Tuning a minibinder against a Streptomyces NUDIX hydrolase

The target is a NUDIX hydrolase from Streptomyces: MTSDQGHPVPVPPHEYVLTLPHLTAYACLYVRDEDDHPVQLRSVYGIRPWQFPGGNQDAGEDPFQTARREAIEETGLTHWSPSPALLLVHYLHPEGQWPMPKVGFVFDGGQLAREQLAQIRLDPDEHSEWAAHPWDVWEQRMSRRGFARMKAVEDARRGAGPRLLVTGHATPA

The starting binder is: GLENIPYTPKEVEALVAKFKKQVEELKKKGAEEKVIENAEKTAEELAASGGNHSLVQYLKFKNMMLTDEDGWIFQ

The predicted pose of the binder on its target:
């Protein structure tokens, strides 16, 4: 194809894209309460499954659309900005049996008032609870990598600028 | 796919042992009881699968969901 010695034979775009490396995308919102304590949702899957509201990209979406759609679905709240500030791009090398990289976008979801948090409606088949806690509590409850990612997101929010976080390794596990 | 060869009994046995080990890791790491129960059920279904290709593949995928440490892959 683009092998060593020659230029590729021209092919239709639909065929050419199948020869390129693929990845999937996710997008989510970093939300805080009135005291700037991070808000997380507990997935019913996974080991330490505290998550930002968000999820995998659907066909035809940009990351803004993914983050907003997933946040609405997962919290029932509808006020989300259509173009929130970008805080983190997360490149996840393949892990375990997952066959390709994932790229994630964490946007600033802003602060929620106590009254808004009280209106969160979860799907219990996906999330068992939501919580807002001080940082020292989250450090104890989240996975080490999950907490490190949230810290990087908060550093970006406080003026460090958007960051790229790379996790995992390209070499064989 | 084009070739859906069943898993052999020895391959199924090895996968079941792997799933059971992962159940123990979930317990050690403090996963929710529902997650642990689902992982145990998935291992039991694998043991009863008869090596059926599609069923084994589905159960491997479900197991990946349940053992996603950070929840980043299947969010």
């Amino acid at each position: 194809m683009t092998s060593d010695q020659g230029h590729p034979v021209p092919v239709p775009p639909h065929e050419y894209v199948l020869t390129l490396p693929h990845l999937t995308a996710y997008a989510c919102l970093y939300v805080r309460d009135e005291d700037d304590h991070p808000v997380q949702l507990r997935s019913v899957y996974g080991i330490r499954p505290w998550q930002f509201p968000g999820g995998n990209q659907d066909a035809g979406e940009d990351p803004f659309q993914t983050a907003r759609r997933e946040a609405i679905e997962e919290t029932g709240l509808t006020h989300w900005s259509p173009s929130p500030a970008l805080l983190l791009v997360h490149y996840l090398h393949p892990e375990g049996q997952w066959p390709m990289p994932k790229v994630g976008f964490v946007f600033d979801g802003g602060q929620l008032a106590r009254e808004q948090l009280a209106q969160i409606r979860l799907d219990p088949d996906e999330h068992s609870e939501w919580a807002a806690h001080p940082w020292d509590v989250w450090e104890q409850r989240m996975s080490r990598r999950g907490f490190a990612r949230m810290k990087a997101v908060e550093d970006a929010r406080r003026g460090a600028g958007p960051r790229l976080l790379v996790t995992g390794h390209a070499t064989p596990a | 796919g084009l070739e859906n060869i069943p898993y052999t009994p020895k391959e199924v046995e090895a996968l079941v042992a792997k799933f059971k080990k992962q159940v123990e890791e979930l317990k050690k790491k403090g996963a929710e009881e529902k997650v642990i129960e689902n992982a145990e059920k998935t291992a039991e279904e694998l043991a009863a699968s008869g090596g059926n290709h599609s069923l084994v593949q589905y159960l491997k995928f479900k197991n990946m969901m349940l053992t996603d440490e950070d929840g980043w892959i299947f969010q």

Every structure and binding outcome here comes from computation rather than experiment.

Step 1. Problem: Is the binder's K18L variant expected to keep, gain or lose binding? Solution: It likely keeps it. K18, in the first helix, only grazes target Q97, and leucine finds no lasting contact, so little seems at stake. The parent, the best design so far, is replaced only by an improvement and stays unchanged.

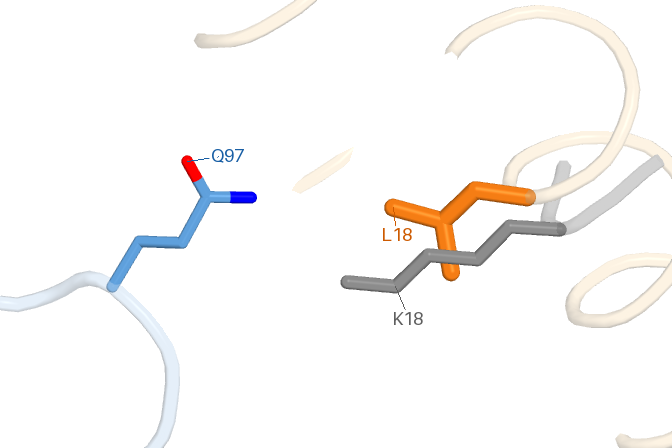
K18L beside target Q97, with the old side chain gray, the new one orange and the target blue. These views use one predicted model apiece and draw its polar contacts as dashes; the text counts only contacts that most of the models share.

Step 2. Problem: Could D70L with F74V boost affinity? Solution: No, predicted binding falls. In the binder's tail, D70 forms a salt bridge with target R145 and a hydrogen bond with target S143, while F74 rests against target W98. The variant cannot be placed reliably, and either the lost charge or the lost ring could be responsible.

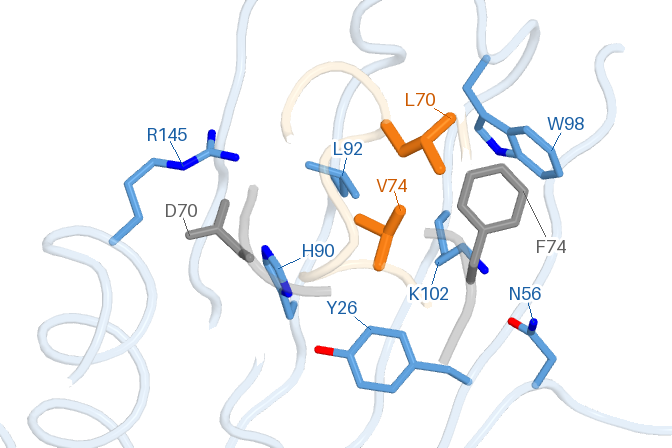
D70L and F74V laid onto the parent's pose, with target residues including W98 and R145.

Step 3. Problem: If you try E32P, what do you anticipate? Solution: Essentially no predicted change. This loop position trades a salt bridge with target R42 for contact with target I47, and binder W72 gains a backbone hydrogen bond to target K102. The gains may offset the loss.

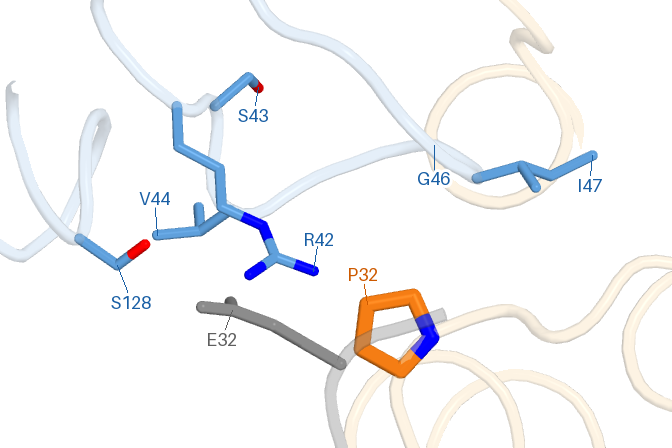
E32P with target residues including R42, I47 and S128.

Step 4. Problem: Should T67I with D70H keep, gain or lose binding? Solution: The pair likely loses binding, and its placement is uncertain. T67, in the third helix, only brushes target I47. Histidine cannot supply D70's negative charge to target R145, making it the likelier cause, though the two mutations are not separated.

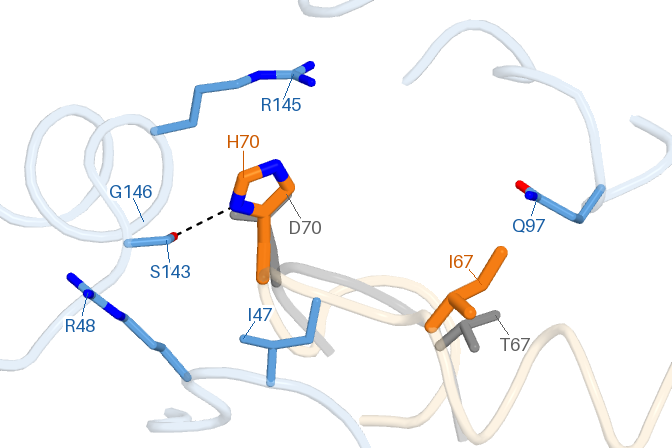
T67I and D70H with target residues including I47, S143 and R145.

Step 5. Problem: Could E69F strengthen binding? Solution: No, it likely weakens it. Tail residue E69 lies against target I47 and shares a backbone hydrogen bond with target R48. The variant has no dependable pose, but an acid plausibly suits the neighborhood of that arginine better than a bulky ring.

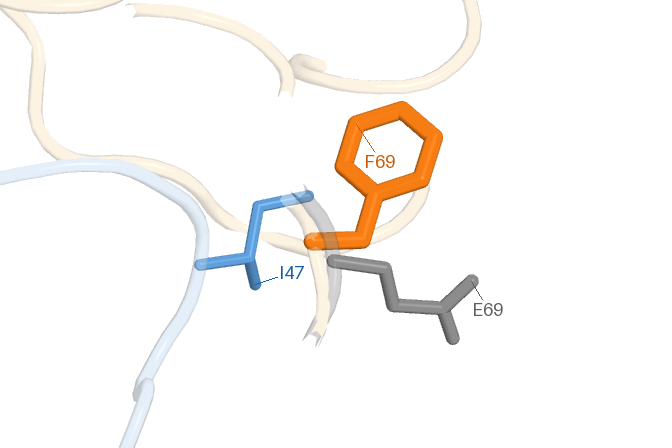
E69F beside target I47.

Step 6. Problem: What would you expect from T67L? Solution: About the same predicted binding. Threonine's faint contact with target I47 disappears, while binder E69 gains a backbone hydrogen bond to that residue. The side chain at position 67 seems to contribute little.

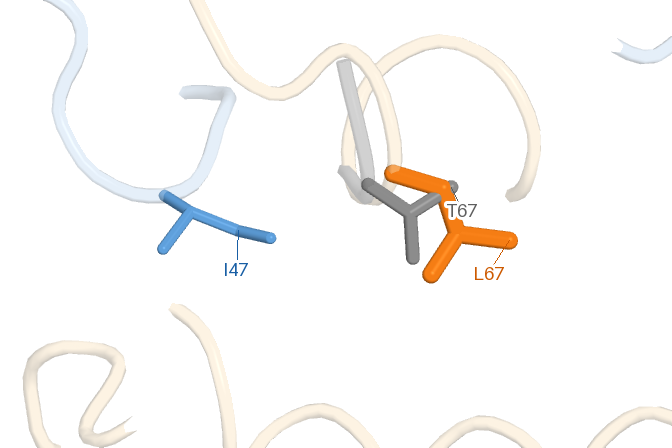
T67L beside target I47.

Step 7. Problem: Is D68I expected to keep, gain or lose binding? Solution: It likely loses binding. Binder D68 pairs backbone to backbone with target I47, and the variant finds no convincing placement. Isoleucine could in principle make the same bond, so its branched, nonpolar side chain may instead disfavor the loop's shape.

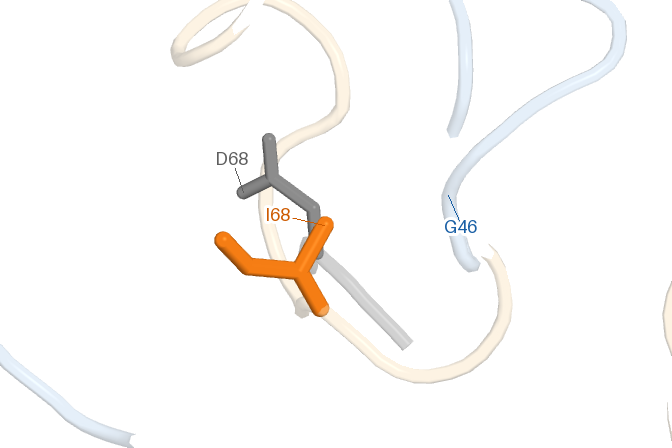
D68I beside target G46.

Step 8. Problem: Could T67S boost affinity? Solution: No, binding likely stays level. Serine skims target I47 as threonine does, and binder E69 again adds a backbone hydrogen bond there. Position 67 appears to tolerate both a smaller and a larger side chain.

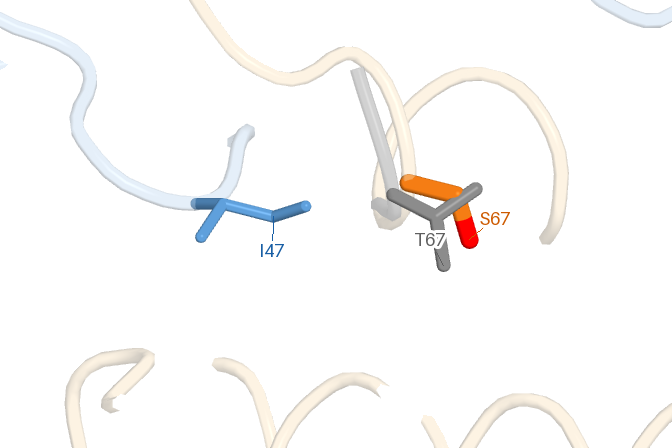
T67S beside target I47.

Step 9. Problem: If you try K29E, what do you anticipate? Solution: A predicted improvement, making this the new parent. K29, in the first helix, leans on target I47, whereas glutamate lightly touches both I47 and R48. Binder E69 shifts its packing from target I47 to S143, and binder W72 gains a backbone hydrogen bond to target K102. A negative charge probably suits the nearby target R48 better than a positive one.

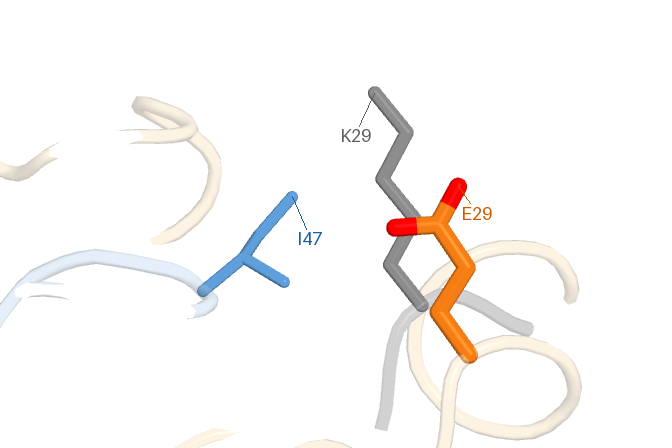
K29E beside target I47.

Step 10. Problem: Should D70W keep, gain or lose binding? Solution: It likely loses a great deal, and no trustworthy pose emerges. Tryptophan is bulky and uncharged, so it presumably cannot replace aspartate's bonds to target S143 and R145.

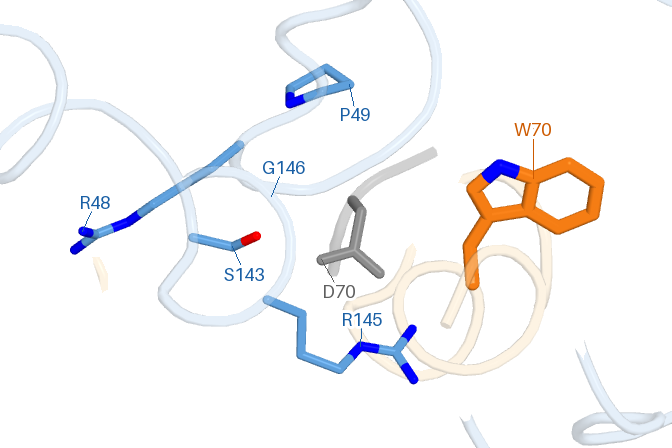
D70W laid onto the parent's pose, with target residues including S143 and R145.

Step 11. Problem: Could M65Y with G71F strengthen binding? Solution: No, predicted binding drops sharply. M65, in the third helix, contacts target Y45 and pairs with the backbone of target G46, while the backbone of binder G71 bonds to target Q51. With the variant's position unresolved, crowding by either ring or the loss of glycine's flexibility remains a guess.

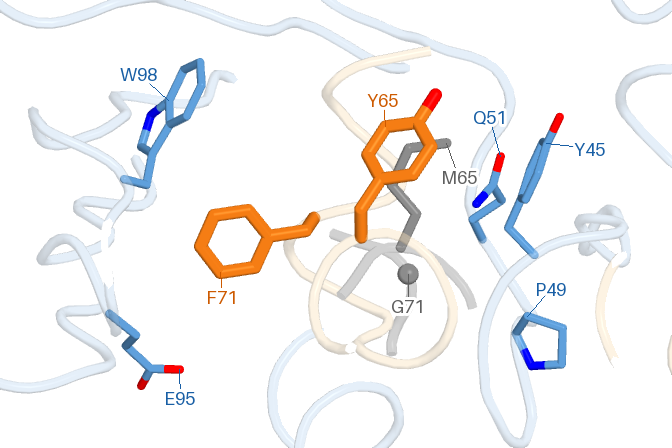
M65Y and G71F with target residues including Y45, Q51 and W98.

Step 12. Problem: What would you expect from E69D with Q75R? Solution: A predicted decline. Binder D69 keeps its backbone bond to target R48 and, along with binder E29, gains a salt bridge to it. R75 exchanges glutamine's hydrogen bond to the backbone of target F52 for contacts with target Y26, Q51, G54 and K102. However, position 69 leaves target S143, and binder W72 loses its bond to target K102. The contacts do not clearly explain the decline.

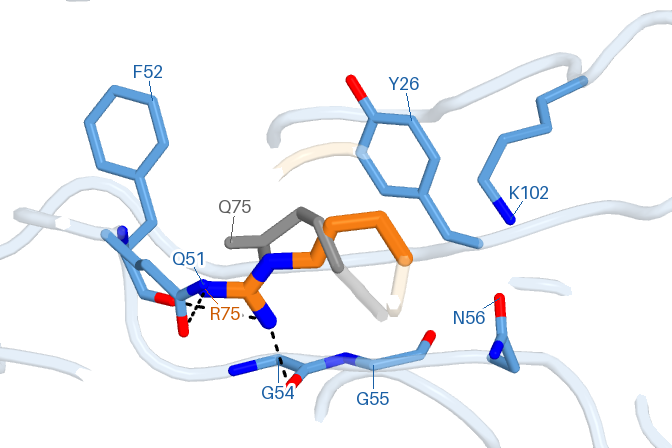
Q75R with target residues including Y26, Q51, F52, G54 and K102.

Step 13. Problem: Is D70V expected to keep, gain or lose binding? Solution: It likely loses heavily, with no reliable placement. Even a compact nonpolar residue fares badly, suggesting that aspartate's charge and hydrogen bonding toward target R145 and S143 matter beyond size alone.

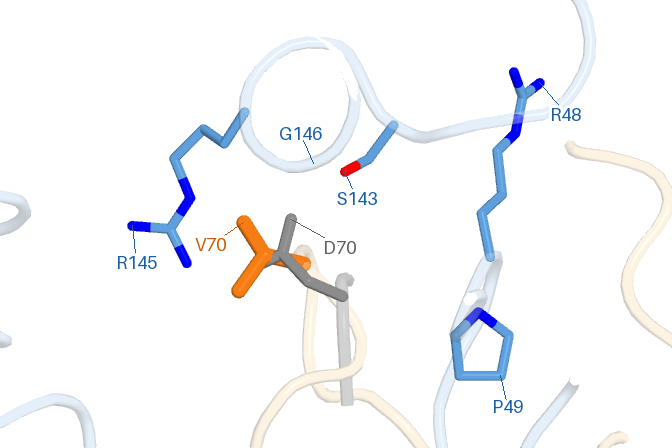
D70V laid onto the parent's pose, with target residues including S143 and R145.

Step 14. Problem: Could E32Q boost affinity? Solution: Yes, it likely does, and the variant becomes the parent. Glutamine gives up the salt bridge with target R42 but still lies against it, keeps a hydrogen bond to target S128 and adds one to the backbone of target S43. It also removes a negative charge near target E129. Proline removes that charge without a net gain, so the amide's hydrogen bonds probably matter too.

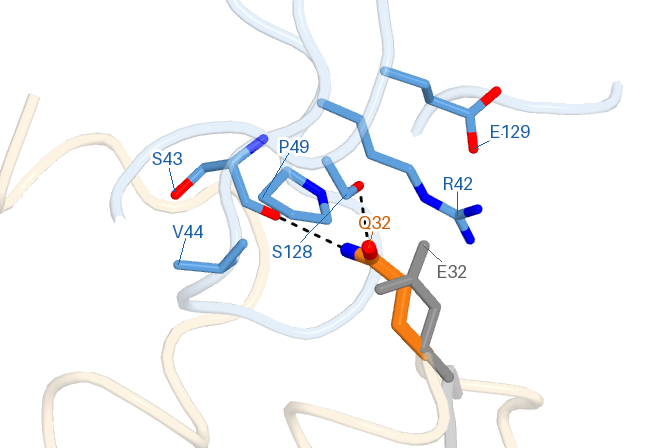
E32Q with target residues including R42, S43, S128 and E129.

Step 15. Problem: If you try L26F, what do you anticipate? Solution: A decline in predicted binding. Both side chains reach target I47 from the first helix. With phenylalanine, the tail gains contacts with target G54 and N56, but binder M65, L66 and D68 lose contacts along target Y45 to I47. The larger ring may push that stretch out of register.

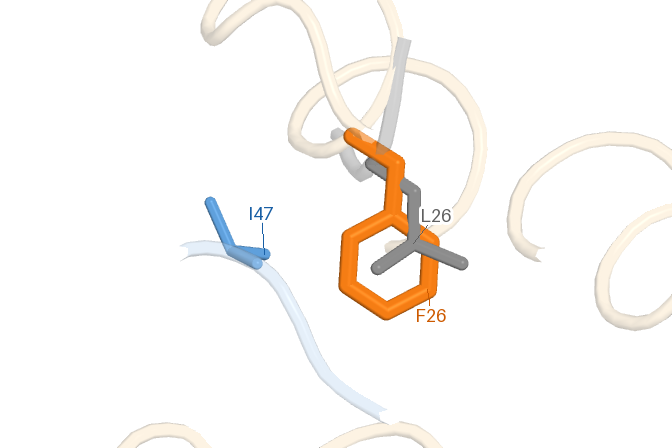
L26F beside target I47.

Step 16. Problem: Should M65Y alone keep, gain or lose binding? Solution: It likely loses binding. Tyrosine retains the contacts with target Y45 and G46 and adds target W98. Binder F74 gains target Y45, while binder W72 loses target G146. These shifts offer no clear explanation. The loss is milder than in step 11, hinting that G71F does its own harm, although the parents differ.

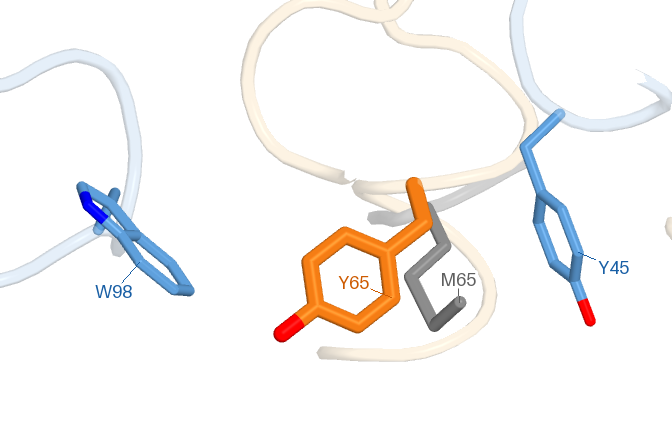
M65Y with target Y45 and W98.

Step 17. Problem: Could L66S strengthen binding? Solution: No, it likely weakens it greatly. L66, in the third helix, sits against target Y45 and pairs with the backbone of target G46. Serine only grazes target G46 and I47, and binder Q75 loses a backbone bond to target K102. Leucine's nonpolar bulk probably keeps this end of the helix seated.

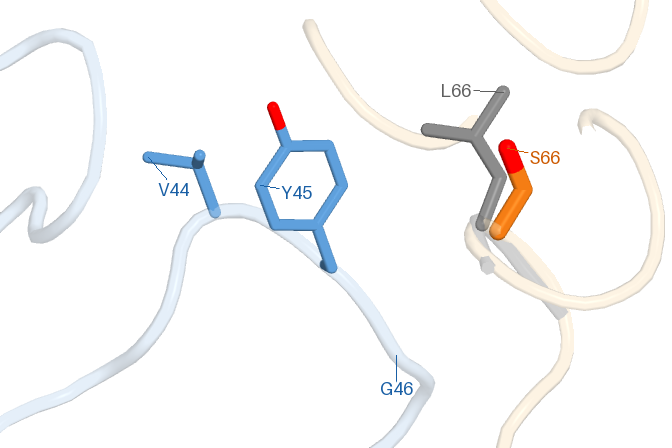
L66S with target V44, Y45 and G46.

Step 18. Problem: What would you expect from D68S with W72L? Solution: A predicted improvement, and both mutations are kept. Serine preserves the backbone bond to target I47 while removing a negative charge near target E95. Leucine retains only target R145 from tryptophan's broad patch, which includes target H90, L92 and R149. Binder E69 gains a salt bridge with target R48, and binder D70 and I73 settle against target S143 and L92 respectively, though contacts with target Q51 are lost. Reduced repulsion or a better seated tail could explain the gain, but neither mutation can be credited alone.

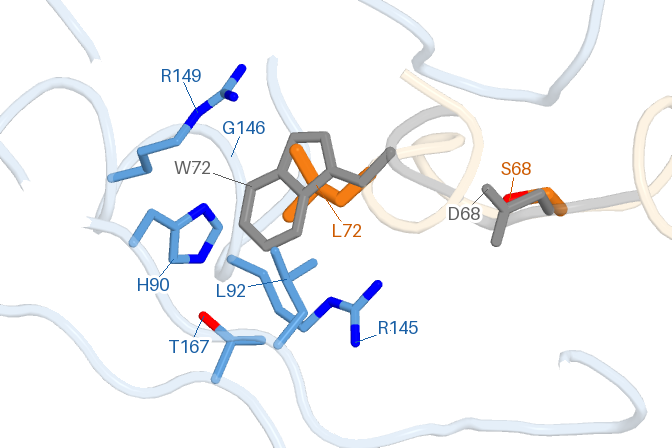
D68S and W72L with target residues including H90, L92, R145 and R149.

The best design carries K29E, E32Q, D68S and W72L, and is predicted to bind far better than the start, with a confidently modelled interface: GLENIPYTPKEVEALVAKFKKQVEELKKEGAQEKVIENAEKTAEELAASGGNHSLVQYLKFKNMMLTSEDGLIFQ

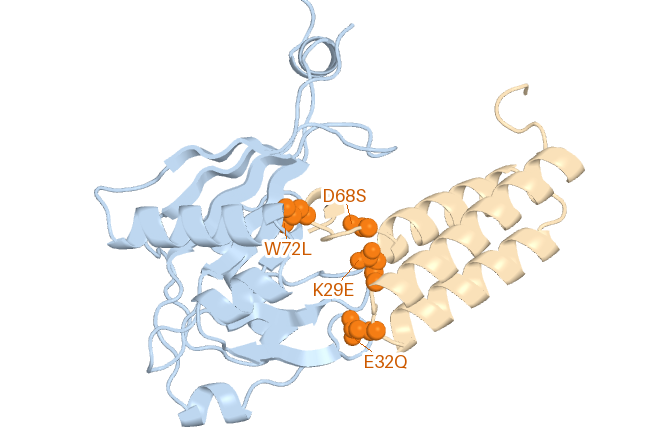
The final complex, with the target pale blue, the binder pale orange and the side chains that differ from the start as orange spheres.

For this target, the predictions favor a binder whose third helix and tail pair with the backbone of target G46 to R48. They favor methionine at binder position 65 and leucine at 66 against target Y45, with leucine at 26 against target I47. The clearest preference is aspartate at 70, facing target S143 and R145. The best design also keeps E69 beside target R48, and I73 and F74 against target W98.

Around that core, the predictions favor glutamate at 29, a neutral amide at 32, and serine at 68 together with leucine at 72. Binder positions 18 and 67 appear tolerant. They disfavor replacing D70, shrinking L66 to serine, placing isoleucine at 68, combining E69D with Q75R, and adding aromatic rings at 26, 65, 69 and probably 71.